# Reshaping a minibinder for the Nocardiaceae tail terminator

The target is the tail terminator from Nocardiaceae.

Target sequence: MRIVMPFAPAAVRDFLVNTPEFTDVVPAHLISTRDTPEQITRPFVLVRPSANTGTDPMLRRPWVQIDACVPPIEVMAATDDPAIIDAFCHTDPEETAWNIAALAGELIGRARPVQWRNGTWRGEWRDGPLALTDKSRANDMPLYRSPVRVELKMSVS

Starting binder sequence: GEAELEAYQRRLTEEVRREYPGLPALHRRVERQARILLESYRRRAAAARAAGGDDLDRRLRAIVDDSMDIFRRAVGLSIRVALRSQ

A model of the two together, with the target as the first chain:
């Protein structure tokens, strides 16, 4: 029987979705391993693979990138949602993205060993946050991105 | 204070009506945004007063300025969206 290494981005997403300190800022349905939301009206998070290292087949060190993505203030204000306005429209969206990314890094870095599927992992905050602007969005509505990278020390059984 | 924000909102709302008289949906949109953002200002100002501190006046000044800036930016987006729909 072949040992299947868990998909590390999904492990990280599952942790964040089940961490109330994080979901209070970014709801679970806006934390994704794949797709940007069709409608971008508030902060969302993408959890993507980065690297995978280690010399032992059973002890892997996958790296996972966590992108906090925040639209401009006027886009968030246009939701007419007081909770969104109060939470996000009074801080620079670049800083909001930075703060969300840093929170993810902190929570993952301080997590106790986490069981997910056939893997047990601990995370270390290794890199970031950085402040990037994604101008690939249509028209003149930039997306403020802040990545962090975390390294998982993952034991596979 | 609050009166300053309200005066700014009225001034900008009237300017939108004057400059775009044939777009009543835009006018209603701007009026709704003004109400929502005024309530947001009230919550922020109340929280700042409850927290207190030596720099309260400075923080309240910043909240008013920020609230005017948010409204201006939201109105700008609403105008751009309305003009694209023509």
């Amino acid at each position: 029987m072949r040992i299947v290494m868990p998909f590390a981005p999904a492990a990280v997403r599952d942790f964040l979705v089940n961490t109330p300190e994080f979901t209070d800022v970014v709801p679970a349905h806006l934390i994704s391993t794949r797709d940007t939301p069709e409608q971008i009206t508030r902060p969302f998070v993408l959890v993507r693979p980065s690297a995978n290292t280690g010399t032992d087949p059973m002890l892997r060190r996958p790296w996972v990138q966590i992108d906090a993505c925040v639209p401009p203030i006027e886009v968030m204000a246009a939701t007419d949602d007081p909770a969104i306005i109060d939470a996000f429209c009074h801080t620079d969206p670049e800083e909001t993205a930075w703060n969300i990314a840093a929170l993810a890094g902190e929570l993952i870095g301080r997590a106790r060993p986490v069981q997910w599927r056939n893997g047990t992992w601990r995370g270390e905050w290794r890199d970031g946050p950085l402040a990037l602007t994604d101008k690939s969005r249509a028209n003149d509505m930039p997306l403020y991105r802040s990545p962090v990278r975390v390294e998982l020390k993952m034991s596979v059984s | 204070g609050e009166a300053e924000l309200e005066a700014y909102q009225r001034r900008l709302t009237e300017e939108v009506r004057r400059e775009y008289p044939g777009l009543p949906a835009l006018h209603r949109r701007v009026e709704r945004q003004a109400r929502i953002l005024l309530e947001s200002y009230r919550r922020r100002a109340a929280a700042a007063r409850a927290a207190g501190g030596d720099d309260l006046d400075r923080r309240l000044r910043a909240i008013v300025d920020d609230s005017m800036d948010i409204f201006r930016r939201a109105v700008g987006l609403s105008i751009r969206v309305a003009l694209r729909s023509q």

Every structure here is predicted, and each verdict on binding comes from scoring a modelled interface rather than from a measurement.

## Helices 2 and 3 along the target's Glu74 to Asp80

The first trial is Leu77Tyr, on helix 3 of the binder, where the leucine rests against the target's Glu74 and Val75. The variant ranks higher than the starting design and becomes the baseline, on which the next substitutions are made. Tyr77 keeps both contacts and extends to target Ala78, while binder Ala74 settles against target Ala77. The larger ring probably covers surface that leucine cannot reach.

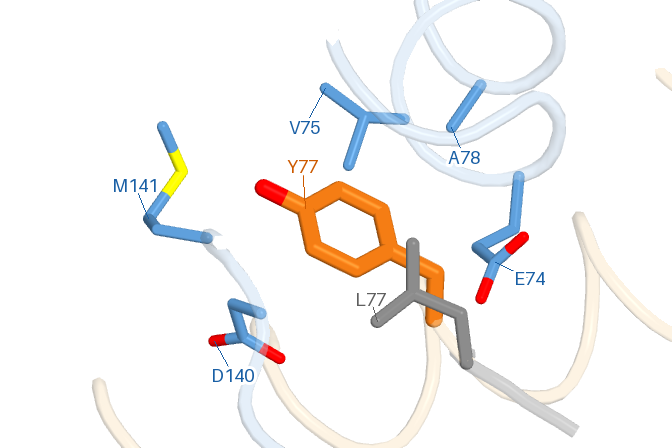
Leu77Tyr, with the old side chain in gray, the new one in orange, and target residues including Glu74, Val75 and Ala78 in blue. The close-ups each come from a single predicted structure, whose polar contacts are dashed; the text follows the consensus of the predictions, so the two can differ.

On binder helix 2, Ile36Phe replaces an isoleucine that lies against target Asp80. Predicted binding is much weaker, and Ile36 stays. The phenylalanine finds no stable partner, the binder shifts, and its Arg73 loses both packing and a salt bridge with target Glu74. Although both residues are hydrophobic, the rigid ring may not fit the space that isoleucine occupies.

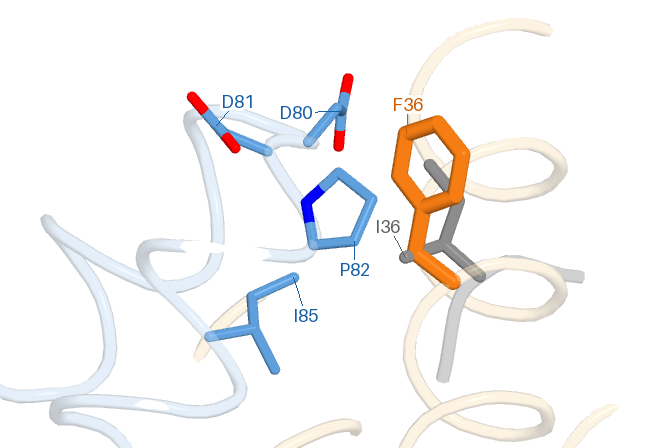
Ile36Phe beside target Asp80, Pro82 and Ile85.

Ala74Arg changes the small helix 3 residue that now touches target Ala77. The result is a large predicted loss, so the alanine is kept. The variant cannot be placed on the target with confidence, leaving no new contacts to interpret. A plausible reason is that a long, charged side chain has no room where a methyl group meets the target.

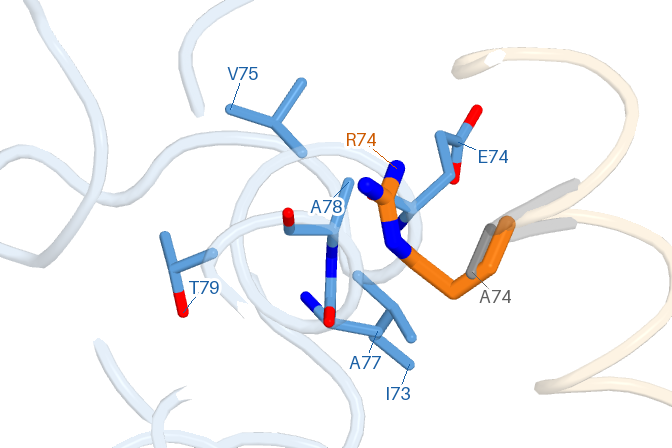
Ala74Arg laid onto the baseline's pose, near target Ile73, Ala77 and Ala78.

## Around the target's Asp86, Cys89 and His90

The next trial pairs Arg29Gln with Ser40Lys on helix 2. In the baseline, Arg29 hydrogen-bonds to the backbone of target Ala78 and forms a salt bridge with target Asp80, while Ser40 hydrogen-bonds to target Asp86 and His90. The pair ranks far lower, and neither substitution is carried forward.

Gln29 only grazes target Ala78. Lys40 lies against target Ile85, forms a salt bridge with Asp86 and hydrogen-bonds to His90, but binder Arg43 and Arg44 lose their own bonds to those last two residues. New contacts from binder Gln33 and Ile36 do not compensate. The lysine may displace its neighbours, or Arg29 may be missed; the trial cannot separate these effects.

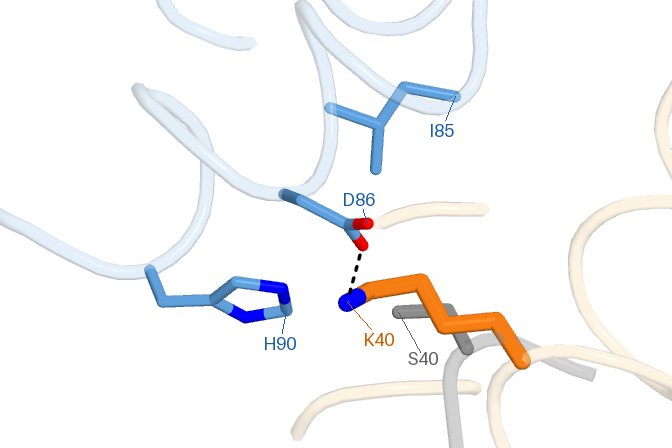
Ser40Lys with target Ile85, Asp86 and His90.

Asp66Glu lengthens an acidic helix 3 side chain that hydrogen-bonds to target His90. Predicted binding is about the same, and the baseline keeps Asp66. Glu66 hardly reaches the histidine, and binder Ser40 also loses its hydrogen bond to it, which suggests that neither bond contributes much.

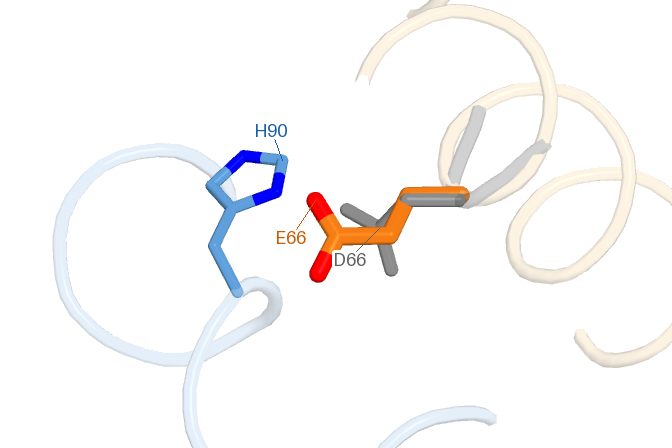
Asp66Glu next to target His90.

One turn along the helix, Ile70Ala shortens a side chain that nestles against target Ile73 and Cys89. This substitution is predicted to diminish binding sharply and is dropped. No reliable bound arrangement emerges. Alanine probably leaves a gap where the interface needs a sizeable hydrophobic group.

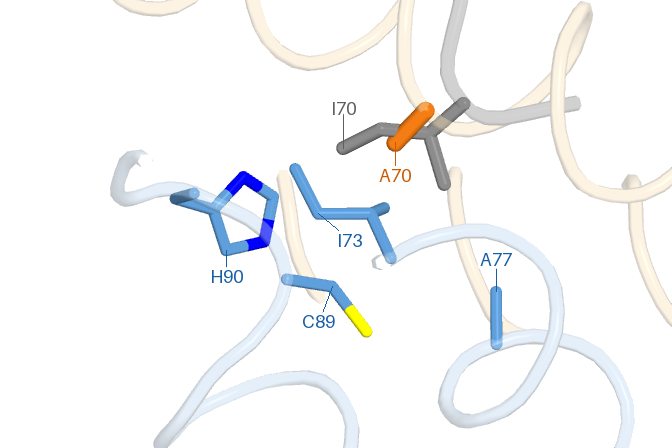
Ile70Ala among target Ile73, Ala77, Cys89 and His90.

Another trial combines Glu15Arg with Ile70Leu. Glu15, on helix 1, has no lasting contact with the target, whereas Ile70 meets target Ile73 and Cys89. Together they give a predicted gain, and both enter the baseline.

Leu70 keeps the same two partners, and Arg15 makes no lasting contact either. Binder Arg73 now leans on target Ile73, while binder Ala74 parts from target Ala77. Leucine's different branching may suit the site, or the charge reversal at position 15 may act from a distance, but neither substitution is tested alone.

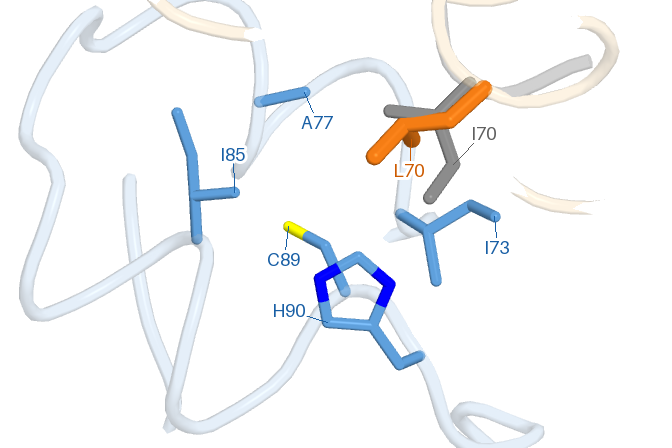
Ile70Leu with target Ile73, Ala77, Ile85, Cys89 and His90.

Back on helix 2, Arg43Ser replaces an arginine that forms a salt bridge with target Asp86. The design ranks lower, so Arg43 remains. Ser43 has no steady partner, and binder Leu70 loses target Ile73, although binder Gln33 and Ala74 pick up contacts. The likely cost is the salt bridge, which a short, neutral side chain cannot supply.

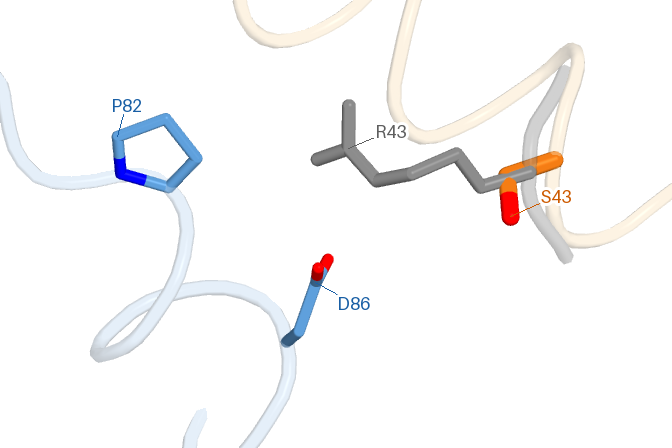
Arg43Ser near target Pro82 and Asp86.

## Polar contacts with the target's Asp80, Glu74 and Asn139

Arg29Glu reverses the charge of the binder residue that bonds to the target's Ala78 backbone and pairs with its Asp80. Predicted binding is far weaker, and the arginine is retained. The binder adopts a different pose, with Glu29 close to the similarly charged target Glu74. Glutamate cannot donate a hydrogen bond to a backbone carbonyl, and this acidic surface probably repels it.

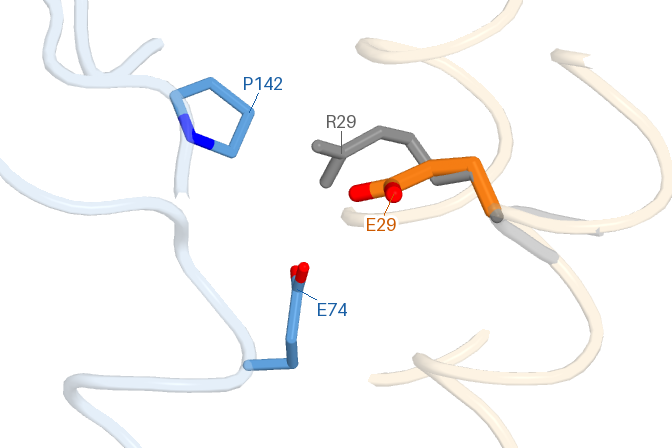
Arg29Glu near target Glu74 and Pro142, with the old binder laid onto the new pose.

Arg73Gly removes a helix 3 side chain that lies along target Ile73 and Glu74 and forms a salt bridge with the latter. The ranking is essentially unchanged, and the baseline stands. Gly73 only brushes target Glu74, and binder Leu70 loses target Ile73. Meanwhile, binder Gln33, Ile36 and Ala74 gain contacts with target Ala78, Pro82 and Ala77, respectively. These may offset the loss, or the salt bridge may be worth little, as is common for charge pairs exposed to water.

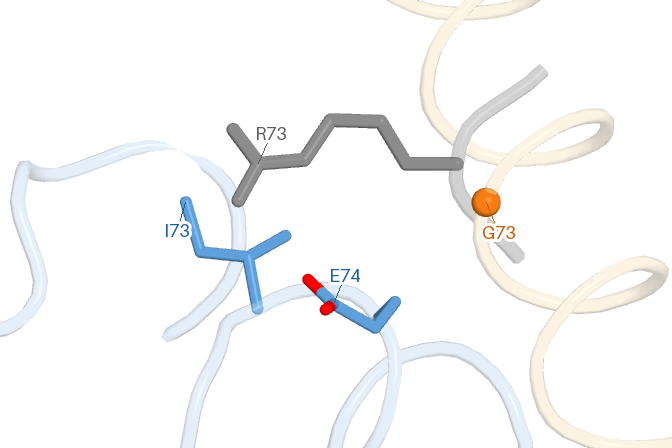
Arg73Gly beside target Ile73 and Glu74.

Ser40Arg and Arg73Asp are tried together. Ser40 hydrogen-bonds to target Asp86 in this baseline, and Arg73 contacts target Ile73 and Glu74. A large predicted loss follows, and both are discarded.

The binder sits differently, with Arg40 reaching the target's Ala77 backbone and Asp80, and Asp73 left without a stable partner. The long arginine may draw helix 2 toward a different acidic residue, and the aspartate may be repelled by target Glu74 in a way that glycine is not. Either or both could be responsible.

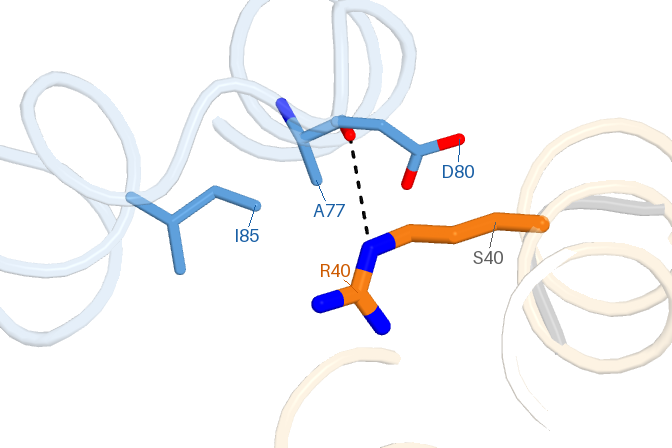
Ser40Arg with target Ala77, Asp80 and Ile85, the old binder laid onto the new pose.

Near the end of helix 3, Arg84Tyr replaces an arginine that touches target Asn139. There is no clear predicted gain or loss, so Arg84 stays. The tyrosine makes no persistent contact, suggesting that this peripheral interaction matters little.

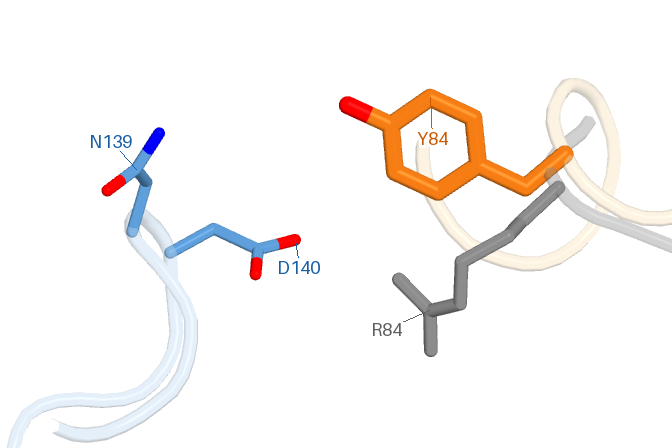
Arg84Tyr near target Asn139 and Asp140.

## The surface around the target's Ala78

Gln33His alters a helix 2 residue that only skims target Ala78 and Asp80. The substitution is predicted to boost binding and joins the baseline. His33 fits against both residues and hydrogen-bonds to the aspartate, and binder Ala74 regains target Ala77. In exchange, binder Arg29 loses its salt bridge with target Asp80, and binder Leu70 and Arg73 leave target Ile73. The imidazole ring offers both a flat face and a hydrogen bond donor, which apparently outweighs those losses.

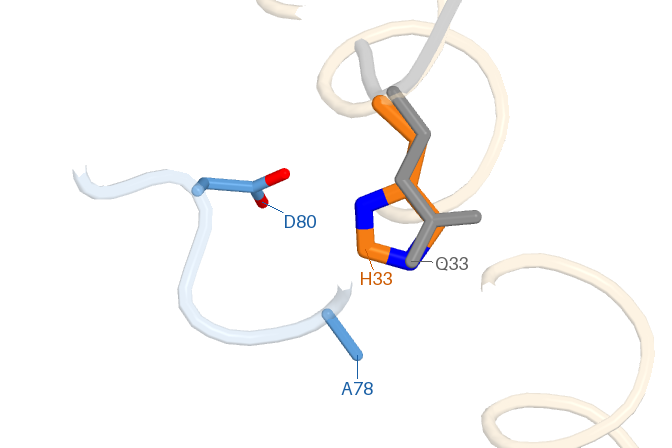
Gln33His with target Ala78 and Asp80.

His33Glu is then combined with Ile36Phe. Both existing residues lie against target Asp80, and His33 also hydrogen-bonds to it and touches target Ala78. The variant ranks much lower and is set aside. Its position on the target is too uncertain to show contacts. Glutamate beside an aspartate is probably unfavorable, but Ile36Phe alone causes a large predicted loss in an earlier baseline, so the glutamate's share is unknown.

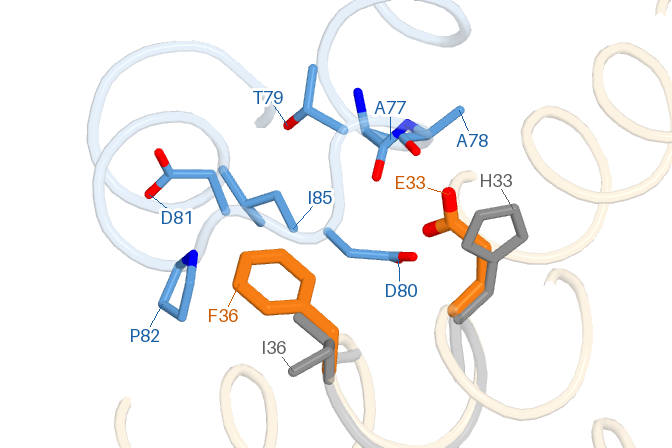
His33Glu and Ile36Phe laid onto the baseline's pose, near target Ala78, Asp80, Pro82 and Ile85.

Tyr77Lys exchanges the helix 3 ring that by now contacts target Glu74, Val75, Ala78 and Met141. Predicted binding is much weaker, and the tyrosine is kept. The binder takes another pose, in which Lys77 meets target Tyr144 and forms salt bridges with target Asp92 and Glu94. Lysine probably cannot replace the ring's broad packing, and new salt bridges need not mean a better interface.

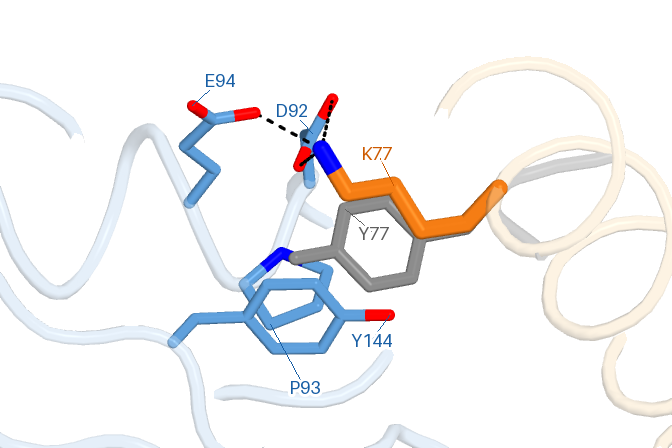
Tyr77Lys with target Asp92, Glu94 and Tyr144, the old binder laid onto the new pose.

## The interface as a whole

The best design carries Glu15Arg, Gln33His, Ile70Leu and Leu77Tyr. It ranks far higher than the starting design, and its interface is predicted with confidence.

Final binder sequence: GEAELEAYQRRLTERVRREYPGLPALHRRVERHARILLESYRRRAAAARAAGGDDLDRRLRAIVDDSMDLFRRAVGYSIRVALRSQ

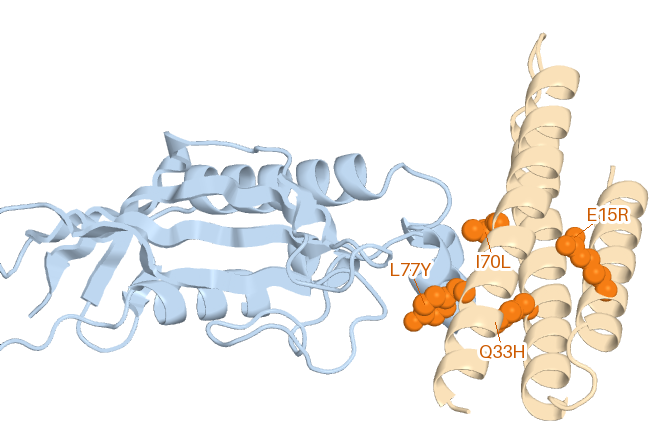
The final complex, with the target in pale blue, the binder in pale orange and the side chains that differ from the start as orange spheres.

On binder helix 3, the predictions favor nonpolar packing of a suitable size. That means a substantial aliphatic residue such as leucine at 70, against target Ala77 and Cys89; a small one such as alanine at 74; and tyrosine at 77, spanning target Glu74, Val75, Ala78 and Met141. Binder positions 66, 73 and 84 appear more forgiving, each tolerating the one substitution tried there alone.

On binder helix 2, they favor hydrogen bond donors and positive charge facing the acidic target: arginine at 29 by the target's Ala78 backbone, histidine at 33 by its Asp80, and arginine at 43 by its Asp86. Isoleucine is preferred to phenylalanine at 36. Binder Arg32, Leu37 and Arg44 also contact the target, though their importance is untested.

The predictions argue against glutamate at 29, an aromatic ring at 36, serine at 43, alanine at 70, and long positive side chains at 74 or 77. Lysine and arginine at 40 also warrant caution, although each appears only alongside another substitution. Even on this acidic surface, positive charge is favored only where it leaves the packing intact.